# Reading a minibinder's interface with a CipC-like protein

Our target is a CipC-like antibiotic response protein from Sordariomycetidae: MFGFDDGREARDEVYNGNPERDGKLSHELLGGAAAFEAMHLFENQQREKGEAVNHGFAKEMIAAIAGAEVDKLAETKGMDFVDRERAKHHAKKNAEKLYDEQYGDMDRYDPNARDAHPNLQY

Our starting design is an 87-residue minibinder: MEEAVQFLLDLQLSGLDPETKRAGRELGRRFAAEEGVFDEAEGIKEFFRQFYALIGSSPEEQAKKAEKALDHVLDLARILERREASQ

Predicted complex (target, then binder):
Amino acid sequence: MFGFDDGREARDEVYNGNPERDGKLSHELLGGAAAFEAMHLFENQQREKGEAVNHGFAKEMIAAIAGAEVDKLAETKGMDFVDRERAKHHAKKNAEKLYDEQYGDMDRYDPNARDAHPNLQY
Amino acid sequence: MEEAVQFLLDLQLSGLDPETKRAGRELGRRFAAEEGVFDEAEGIKEFFRQFYALIGSSPEEQAKKAEKALDHVLDLARILERREASQ
């Protein structure tokens, strides 16, 4: 099951590793890395504002960011041959899983009520 | 529209060195200081074109990437508009 450890590992492989050379290139790797980075970026932006938002908005924003991250990574990390639509699908689903794991027991996303997962603090 | 641009800028800066992040954010501040620049597609595209030039993209790639960046900005902006309507 995809989680914060798997997500951080995927992100680090894409950003700091060489997944083509390591034989790890896939739409699952790209989708996992994009999901994790989208979550990280959403958290940073929302925590700067200090605003609570409903779950629906948070999930839609994270999904849109994840889709844009897939495009960025495909273009900048030499993963252009990866099936982007499958990668975007995985990224959006994985981002929703991360969000629900961290915030699913809350009434809404509230940066003042709960810290981001430790693996997102980089 | 400015908020959506900020989200996409931060996404594009992710993984870059601190000096480049600083330069990109300064570029963003200079564009945002001009009234209404991010209210028009051409202003958004020109900002990202200059951003991609800053990080070393060729002139041909600058325009191409700026068009894609605009598409993503518009997508984010529609979601942000619904946040305002639902609050």
């Amino acid at each position: 099951m995809f989680g914060f450890d798997d997500g951080r590992e995927a992100r680090d492989e894409v950003y700091n590793g060489n997944p083509e050379r390591d034989g790890k290139l896939s739409h699952e790797l790209l989708g996992g890395a994009a999901a994790f980075e989208a979550m990280h970026l959403f958290e940073n932006q929302q925590r700067e504002k200090g605003e609570a938002v409903n779950h629906g908005f948070a999930k839609e924003m994270i999904a849109a960011i994840a889709g844009a991250e897939v495009d960025k990574l495909a273009e900048t990390k030499g993963m252009d041959f990866v099936d982007r639509e499958r990668a975007k699908h995985h990224a959006k689903k994985n981002a929703e899983k991360l969000y629900d794991e961290q915030y699913g027991d809350m009434d809404r996303y509230d940066p003042n009520a709960r810290d981001a997962h430790p693996n997102l603090q980089y | 529209m400015e908020e959506a641009v900020q989200f996409l800028l931060d996404l594009q800066l992710s993984g870059l060195d601190p000096e480049t992040k600083r330069a990109g954010r300064e570029l963003g501040r200079r564009f945002a200081a001009e009234e209404g620049v991010f209210d028009e597609a051409e202003g958004i595209k020109e900002f990202f074109r200059q951003f991609y030039a800053l990080i070393g993209s060729s002139p041909e790639e600058q325009a191409k990437k700026a068009e894609k960046a605009l598409d993503h900005v518009l997508d984010l902006a529609r979601i942000l508009e619904r946040r305002e309507a639902s609050q």

The site is mostly helical. The target offers nonpolar surface at Leu41, Phe57, Met61, Ala64, Ile65 and Ala68, among charged residues such as Lys49, Glu60, Asp71 and Lys72. The binder meets it with helices 1 and 4. Every complex here is a computer model, and every outcome is predicted rather than measured. Each mutant is compared with its parent, the best design so far.

## 1. Glutamine 12 to phenylalanine

Binder Gln12, in helix 1, grazes target Lys72. Is a phenylalanine mutant at least as good as the parent?

No, it is predicted to fall short. The ring rests against Lys72, but binder Phe7 loses target Leu41, which may outweigh the gain.

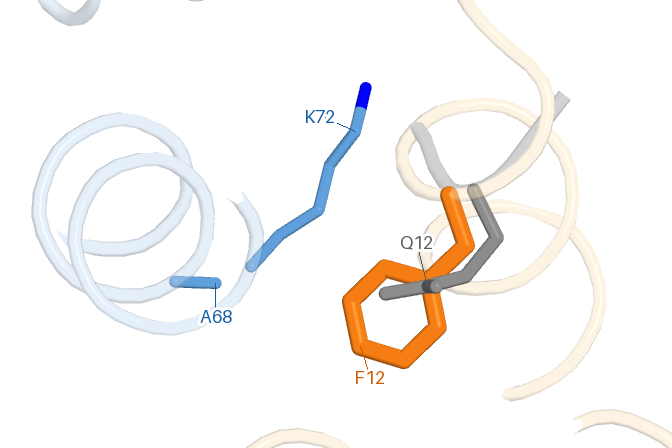
Glutamine 12 (gray) to phenylalanine (orange), with target Ala68 and Lys72 in blue. The close-ups each come from a single predicted structure, whose polar contacts are dashed; the text counts only contacts that most of the models share.

## 2. Phenylalanine 7 to serine, arginine 83 to isoleucine

Binder Phe7, in helix 1, lies against target Leu41, Gln45, Met61 and Ile65. Binder Arg83, in helix 4, touches target Phe57 and sits near Lys49. Do serine and isoleucine in their places loosen binding?

No, predicted binding is tighter, and this mutant becomes the parent. Ser7 hydrogen-bonds to target Gln45, while Ile83 meets target Val53 and Phe57. Phe57 also exchanges binder Ile79 and Leu80 for Arg82 and Ser86. Replacing charge repulsion with nonpolar contact plausibly helps, though neither mutation is tested alone.

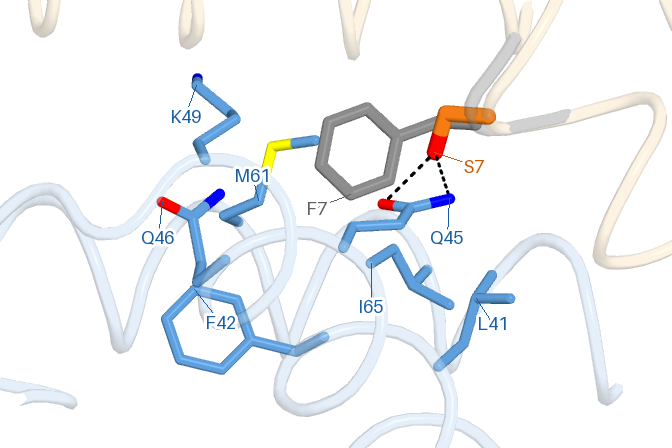
Phenylalanine 7 to serine, near target Leu41, Gln45, Met61 and Ile65.

## 3. Leucine 76 to lysine

Binder Leu76, in helix 4, sits on target Met61 and Ala64. Does lysine improve binding or spoil it?

It is predicted to spoil it badly, and the binder cannot be placed reliably. Burying a charge against nonpolar surface is the likely cost.

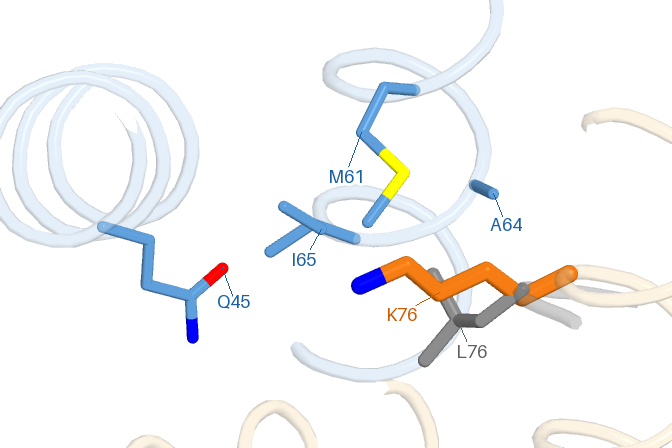
Leucine 76 to lysine, laid onto the parent's pose, with target Met61, Ala64 and Ile65.

## 4. Aspartate 10 to glutamine

Binder Asp10, in helix 1, only brushes target Leu41 and Gln45. Can a glutamine mutant keep up with the parent?

No, it ranks far below, with no dependable model of the complex. Such light contacts do not explain so large a loss.

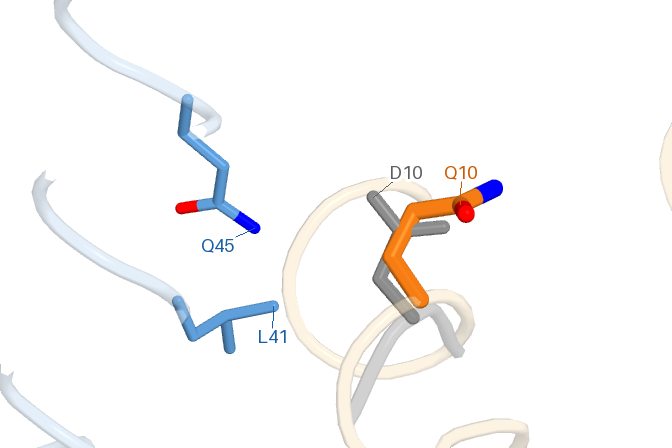
Aspartate 10 to glutamine, laid onto the parent's pose, with target Leu41 and Gln45.

## 5. Glutamate 3 to isoleucine, leucine 11 to phenylalanine

In binder helix 1, Glu3 forms a salt bridge with target Lys49. Leu11 nestles against target Leu41, Ile65, Ala68 and Glu69, with a backbone hydrogen bond to Lys72. Is the target held less tightly after both mutations?

Yes, far less tightly in the prediction. Ile3 finds no lasting partner. Phe11 gains target Gln45 but loses Ala68 and Glu69, and binder Leu76 leaves target Ala64. The missing salt bridge, the bulky ring or both may be responsible.

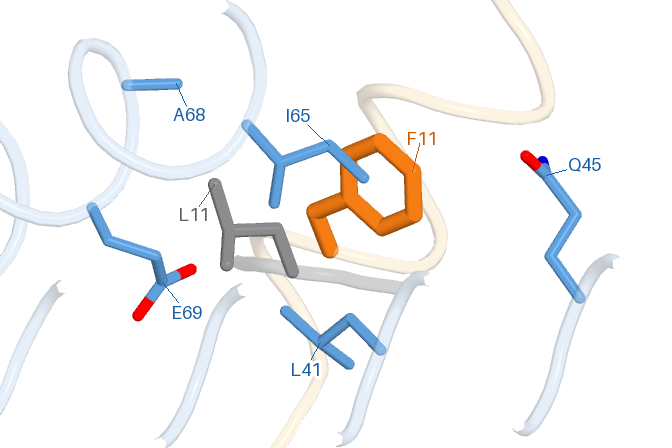
Leucine 11 to phenylalanine, among target Leu41, Gln45, Ile65, Ala68 and Glu69.

## 6. Glutamate 3 to glutamine, isoleucine 79 to aspartate

Binder Glu3 pairs with target Lys49, while Ile79, in helix 4, leans on target Glu60 and Met61. Do these mutations help or harm?

They are predicted to do great harm, leaving no trustworthy pose. Asp79 would put negative charge beside target Glu60, and Gln3 cannot form a salt bridge. Either could contribute.

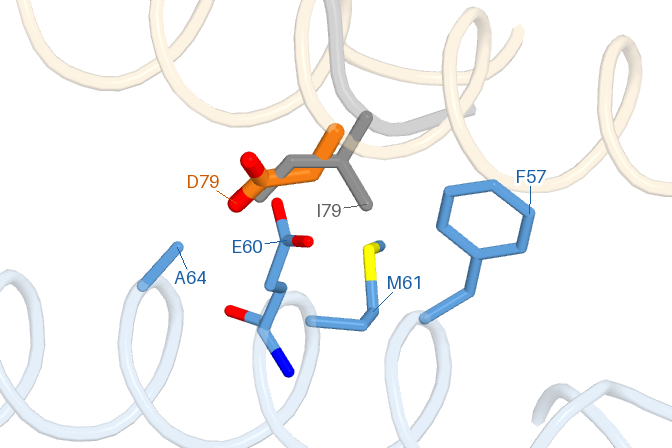
Isoleucine 79 to aspartate, laid onto the parent's pose, with target Phe57, Glu60 and Met61.

## 7. Aspartate 10 to proline, lysine 68 to tyrosine

Binder Asp10 skims target Leu41 and Gln45. Binder Lys68, in helix 4, touches target Asp71 and forms a salt bridge with Glu75, close to the like-charged Arg84. Does the double mutant measure up to the parent?

No, it is predicted to fall far short, and its placement is uncertain. Proline may disrupt helix 1 and tyrosine gives up the salt bridge, but we cannot separate their effects.

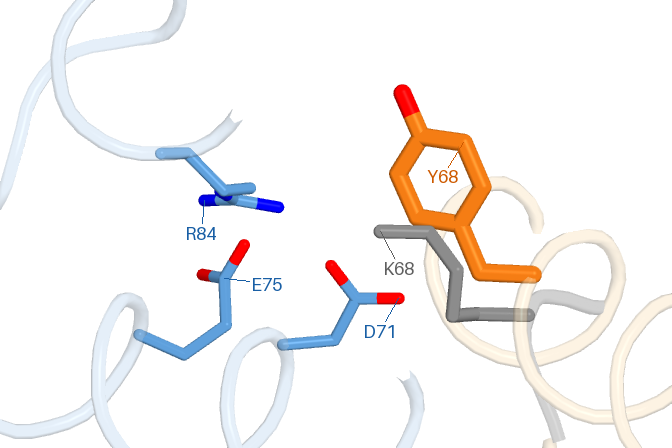
Lysine 68 to tyrosine, with target Asp71, Glu75 and Arg84.

## 8. Isoleucine 83 to valine

Binder Ile83 spans target Val53 and Phe57. Does valine weaken the hold?

Yes, modelled binding is weaker. Val83 keeps only Phe57, which shifts from binder Arg82 and Ser86 back to Ile79 and Leu80. One carbon smaller, valine seems unable to reach Val53 in the target's loop.

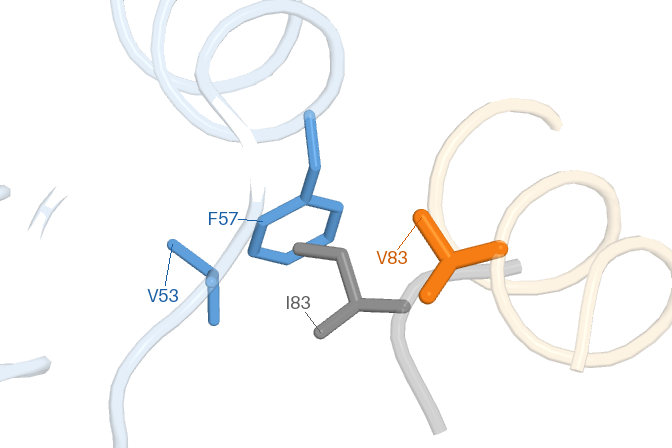
Isoleucine 83 to valine, beside target Val53 and Phe57.

## 9. Isoleucine 79 to leucine

Binder Ile79 contacts target Glu60 and Met61. Does its isomer leucine tend to improve binding or spoil it?

It is predicted to spoil it greatly. Leu79 keeps both partners, while binder Leu76 loses target Ala64. Different branching may disturb the fit, though the contacts hardly account for the size of the drop.

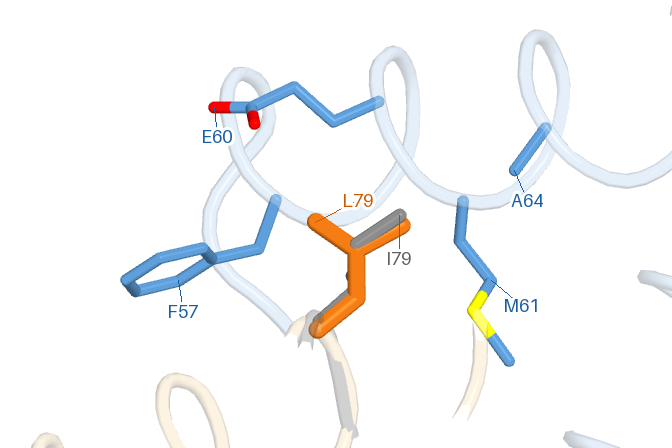
Isoleucine 79 to leucine, near target Glu60, Met61 and Ala64.

## 10. Serine 7 to leucine

Binder Ser7 hydrogen-bonds to target Gln45. Does a leucine mutant clear the bar set by the parent?

Yes, it is predicted to surpass the parent, and it is carried forward. Leu7 lies against target Gln45 and Ile65, and binder Glu3 takes up a hydrogen bond to Gln45, although binder Leu76 loses target Met61. Leucine probably adds nonpolar contact while leaving Gln45 a polar partner.

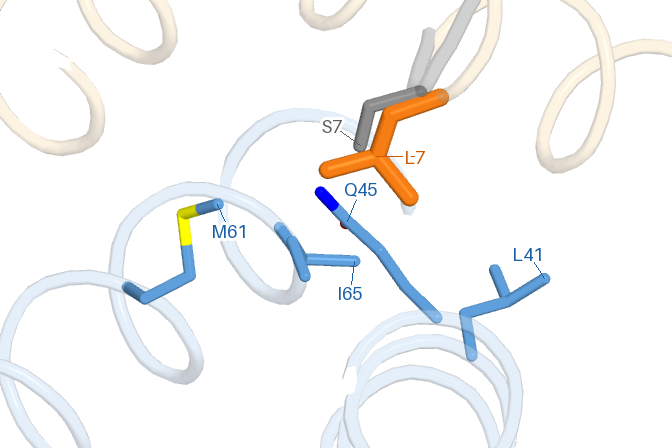
Serine 7 to leucine, with target Leu41, Gln45, Met61 and Ile65.

## 11. Aspartate 71 to serine

The binder's own Asp71, in helix 4, makes no consistent contact with the target. Will serine loosen binding?

No, predicted binding is about equally tight, and the parent stays. Serine also finds no partner, so this position probably matters little to the interface.

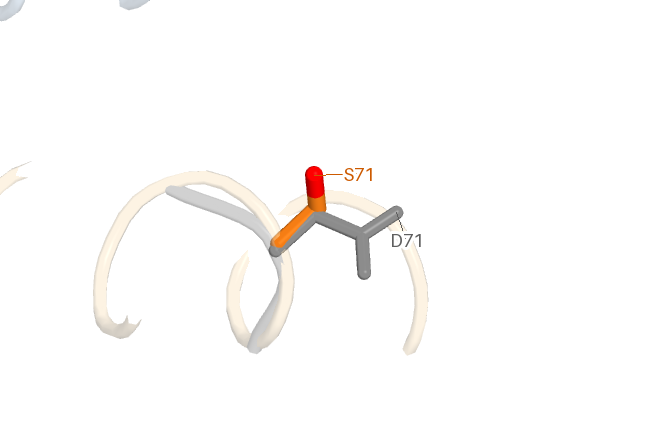
Aspartate 71 to serine, with no target residue close enough to draw.

## 12. Leucine 7 to asparagine

Binder Leu7 touches target Gln45 and Ile65. Does a polar side chain of similar size improve matters or spoil them?

It spoils predicted binding. Asn7 keeps only Gln45, binder Glu3 loses its hydrogen bond, and binder Leu76 moves from target Ala64 to Met61. An amide is probably a poor partner for nonpolar Ile65.

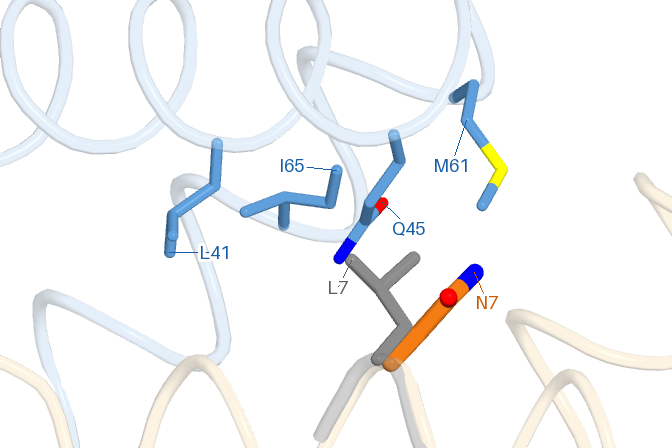
Leucine 7 to asparagine, near target Gln45, Met61 and Ile65.

## 13. Glutamine 12 to arginine

Binder Gln12 now rests against target Lys72. Is arginine at least as good?

No, it is predicted to be far worse. Yet Arg12 keeps that contact and hydrogen-bonds to the backbone of target Ala68, while binder Leu7 gains target Leu41. Positive charge beside Lys72 may be costly, since the contacts alone do not explain the result.

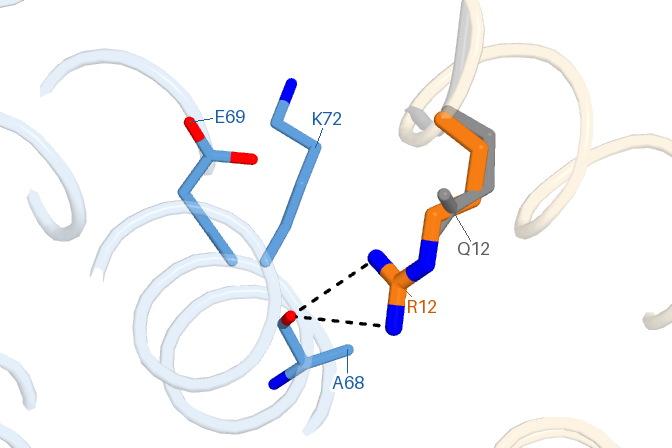
Glutamine 12 to arginine, with target Ala68, Glu69 and Lys72.

## 14. Leucine 7 to phenylalanine

Binder Leu7 sits on target Gln45 and Ile65. Is the target bound less tightly if the starting phenylalanine returns?

Yes, computed binding weakens. The ring adds target Met61, as does binder Leu76, and binder Asp10 replaces Glu3 in hydrogen-bonding to Gln45. Binder Gln12, however, loses target Lys72. The larger side chain may seat helix 1 less well.

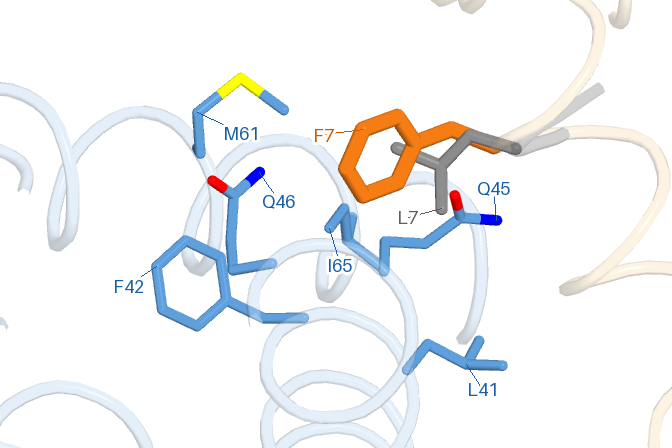
Leucine 7 to phenylalanine, among target Leu41, Gln45, Met61 and Ile65.

## 15. Leucine 11 to tyrosine

Binder Leu11 fits among target Leu41, Ile65, Ala68 and Glu69. Does tyrosine help or hurt?

It is expected to hurt. Tyr11 hydrogen-bonds to target Gln45 in place of binder Glu3, but gives up Ala68 and Glu69. Binder Leu7 and Leu76 lose target Ile65 and Ala64 respectively, while binder Lys65 gains target Glu75. Phenylalanine also lost Ala68 and Glu69 at this position, suggesting that rings fit poorly.

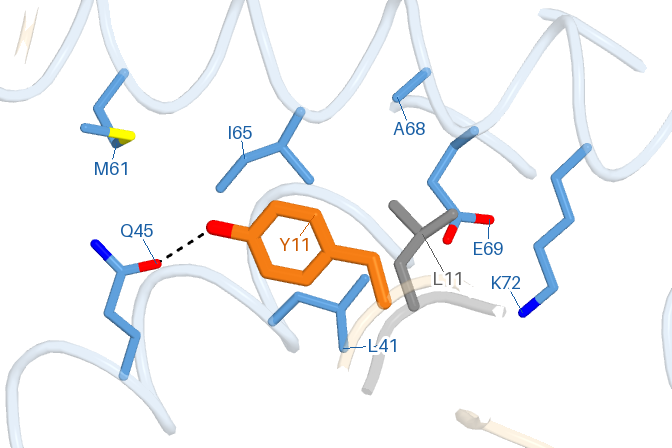
Leucine 11 to tyrosine, with target Leu41, Gln45, Ile65, Ala68 and Glu69.

## 16. Leucine 11 to isoleucine

Binder Leu11 touches target Leu41, Ile65, Ala68 and Glu69, and has a backbone hydrogen bond to target Lys72. Can isoleucine match it?

Yes, this mutant exceeds the parent in predicted binding and takes its place. Ile11 preserves all of leucine's contacts, and Ser14, in the adjoining binder loop, settles against target Glu37. A subtly better shape is the likely reason.

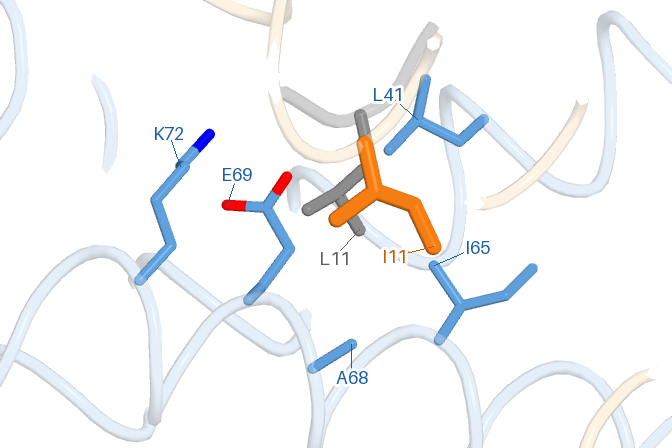
Leucine 11 to isoleucine, among target Leu41, Ile65, Ala68, Glu69 and Lys72.

## 17. Isoleucine 83 to leucine

Binder Ile83 touches target Val53 and Phe57. Does leucine slacken the grip?

Yes, in the model it does. Leu83 keeps both partners, binder Lys68 regains its salt bridge with target Glu75, and binder Ile11 loses target Glu69. These mixed changes offer no clear explanation.

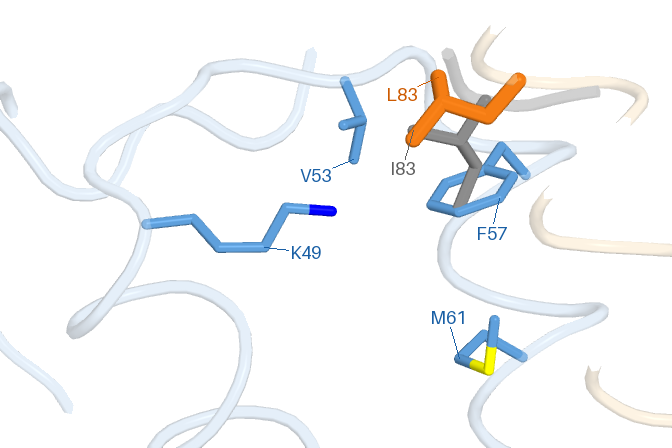
Isoleucine 83 to leucine, near target Lys49, Val53, Phe57 and Met61.

## 18. Histidine 72 to phenylalanine, arginine 82 to tyrosine

In binder helix 4, His72 touches target Ala68 and hydrogen-bonds to target Asp71. Arg82 lies on target Phe57 and forms a salt bridge with Glu60. Do the two replacements improve binding or spoil it?

They are predicted to spoil it severely. Phe72 touches target Ala68 and Ala64, the latter lost by binder Leu76, and Tyr82 keeps only Phe57. Losing both polar links probably contributes.

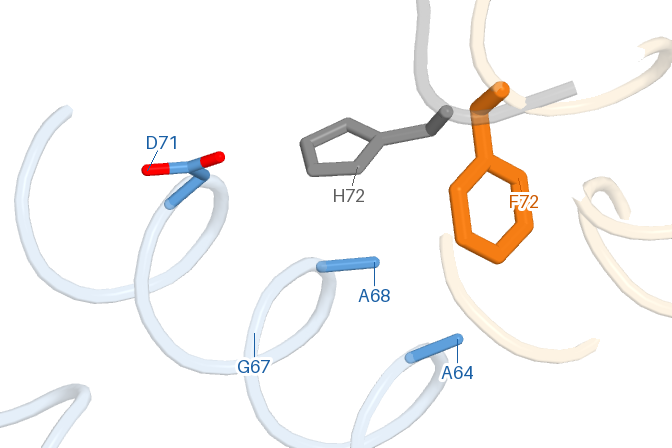
Histidine 72 to phenylalanine, with target Ala64, Ala68 and Asp71.

## 19. Histidine 72 to asparagine, arginine 82 to tyrosine

Binder His72 and Arg82 link to target Asp71 and Glu60. With asparagine alongside the tyrosine, does the mutant reach the parent's level?

No, it is predicted to fall short. Asn72 keeps target Ala68 and Tyr82 keeps target Phe57, but both polar links again disappear. The milder drop suggests that asparagine is tolerated better than phenylalanine, while tyrosine's own effect remains unknown.

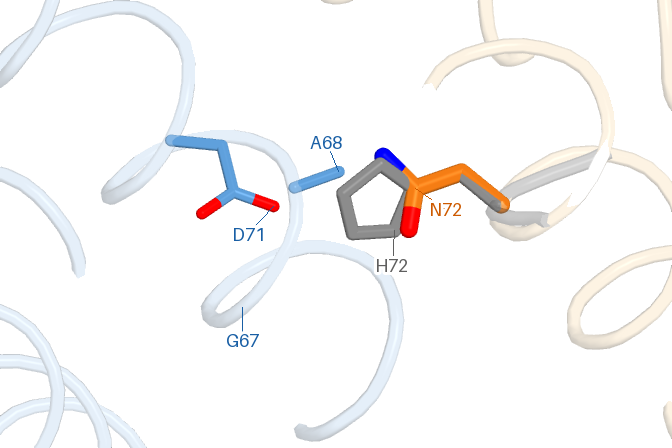
Histidine 72 to asparagine, with target Gly67, Ala68 and Asp71.

## What does this target want from a binder?

The best design is mutant 16, which ranks far above the start in predicted binding. Its net mutations are phenylalanine 7 to leucine, leucine 11 to isoleucine and arginine 83 to isoleucine: MEEAVQLLLDIQLSGLDPETKRAGRELGRRFAAEEGVFDEAEGIKEFFRQFYALIGSSPEEQAKKAEKALDHVLDLARILERIEASQ

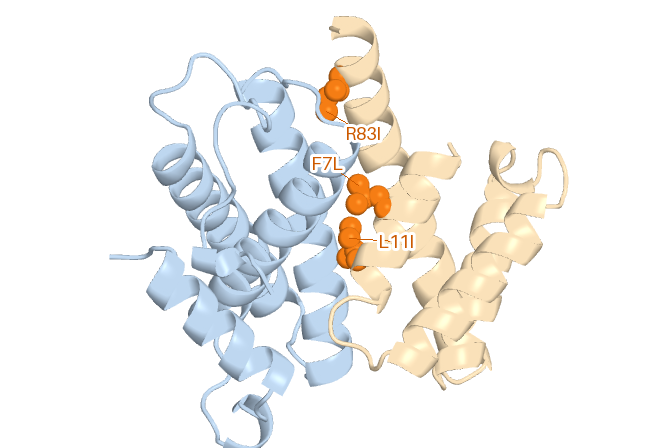
The final complex, with the target pale blue, the binder pale orange and side chains that differ from the start as orange spheres.

The predictions favor branched, nonpolar side chains on both binder helices. In helix 1, that means leucine at 7 against target Gln45 and Ile65, and isoleucine at 11 among target Leu41, Ile65 and Ala68. In helix 4, it means leucine at 76 on target Ala64, isoleucine at 79 on target Glu60 and Met61, and isoleucine at 83 across target Val53 and Phe57. Shape matters enough that leucine and isoleucine are not interchangeable.

Around this core, the predictions favor keeping binder Asp10 and Gln12. They also support the polar links of binder Glu3, His72 and Arg82, though only through double mutants. They argue against rings at binder positions 7, 11 and 12, small polar residues at 7, a shorter side chain at 83, positive charge at 12 or 76, and probably negative charge at 79.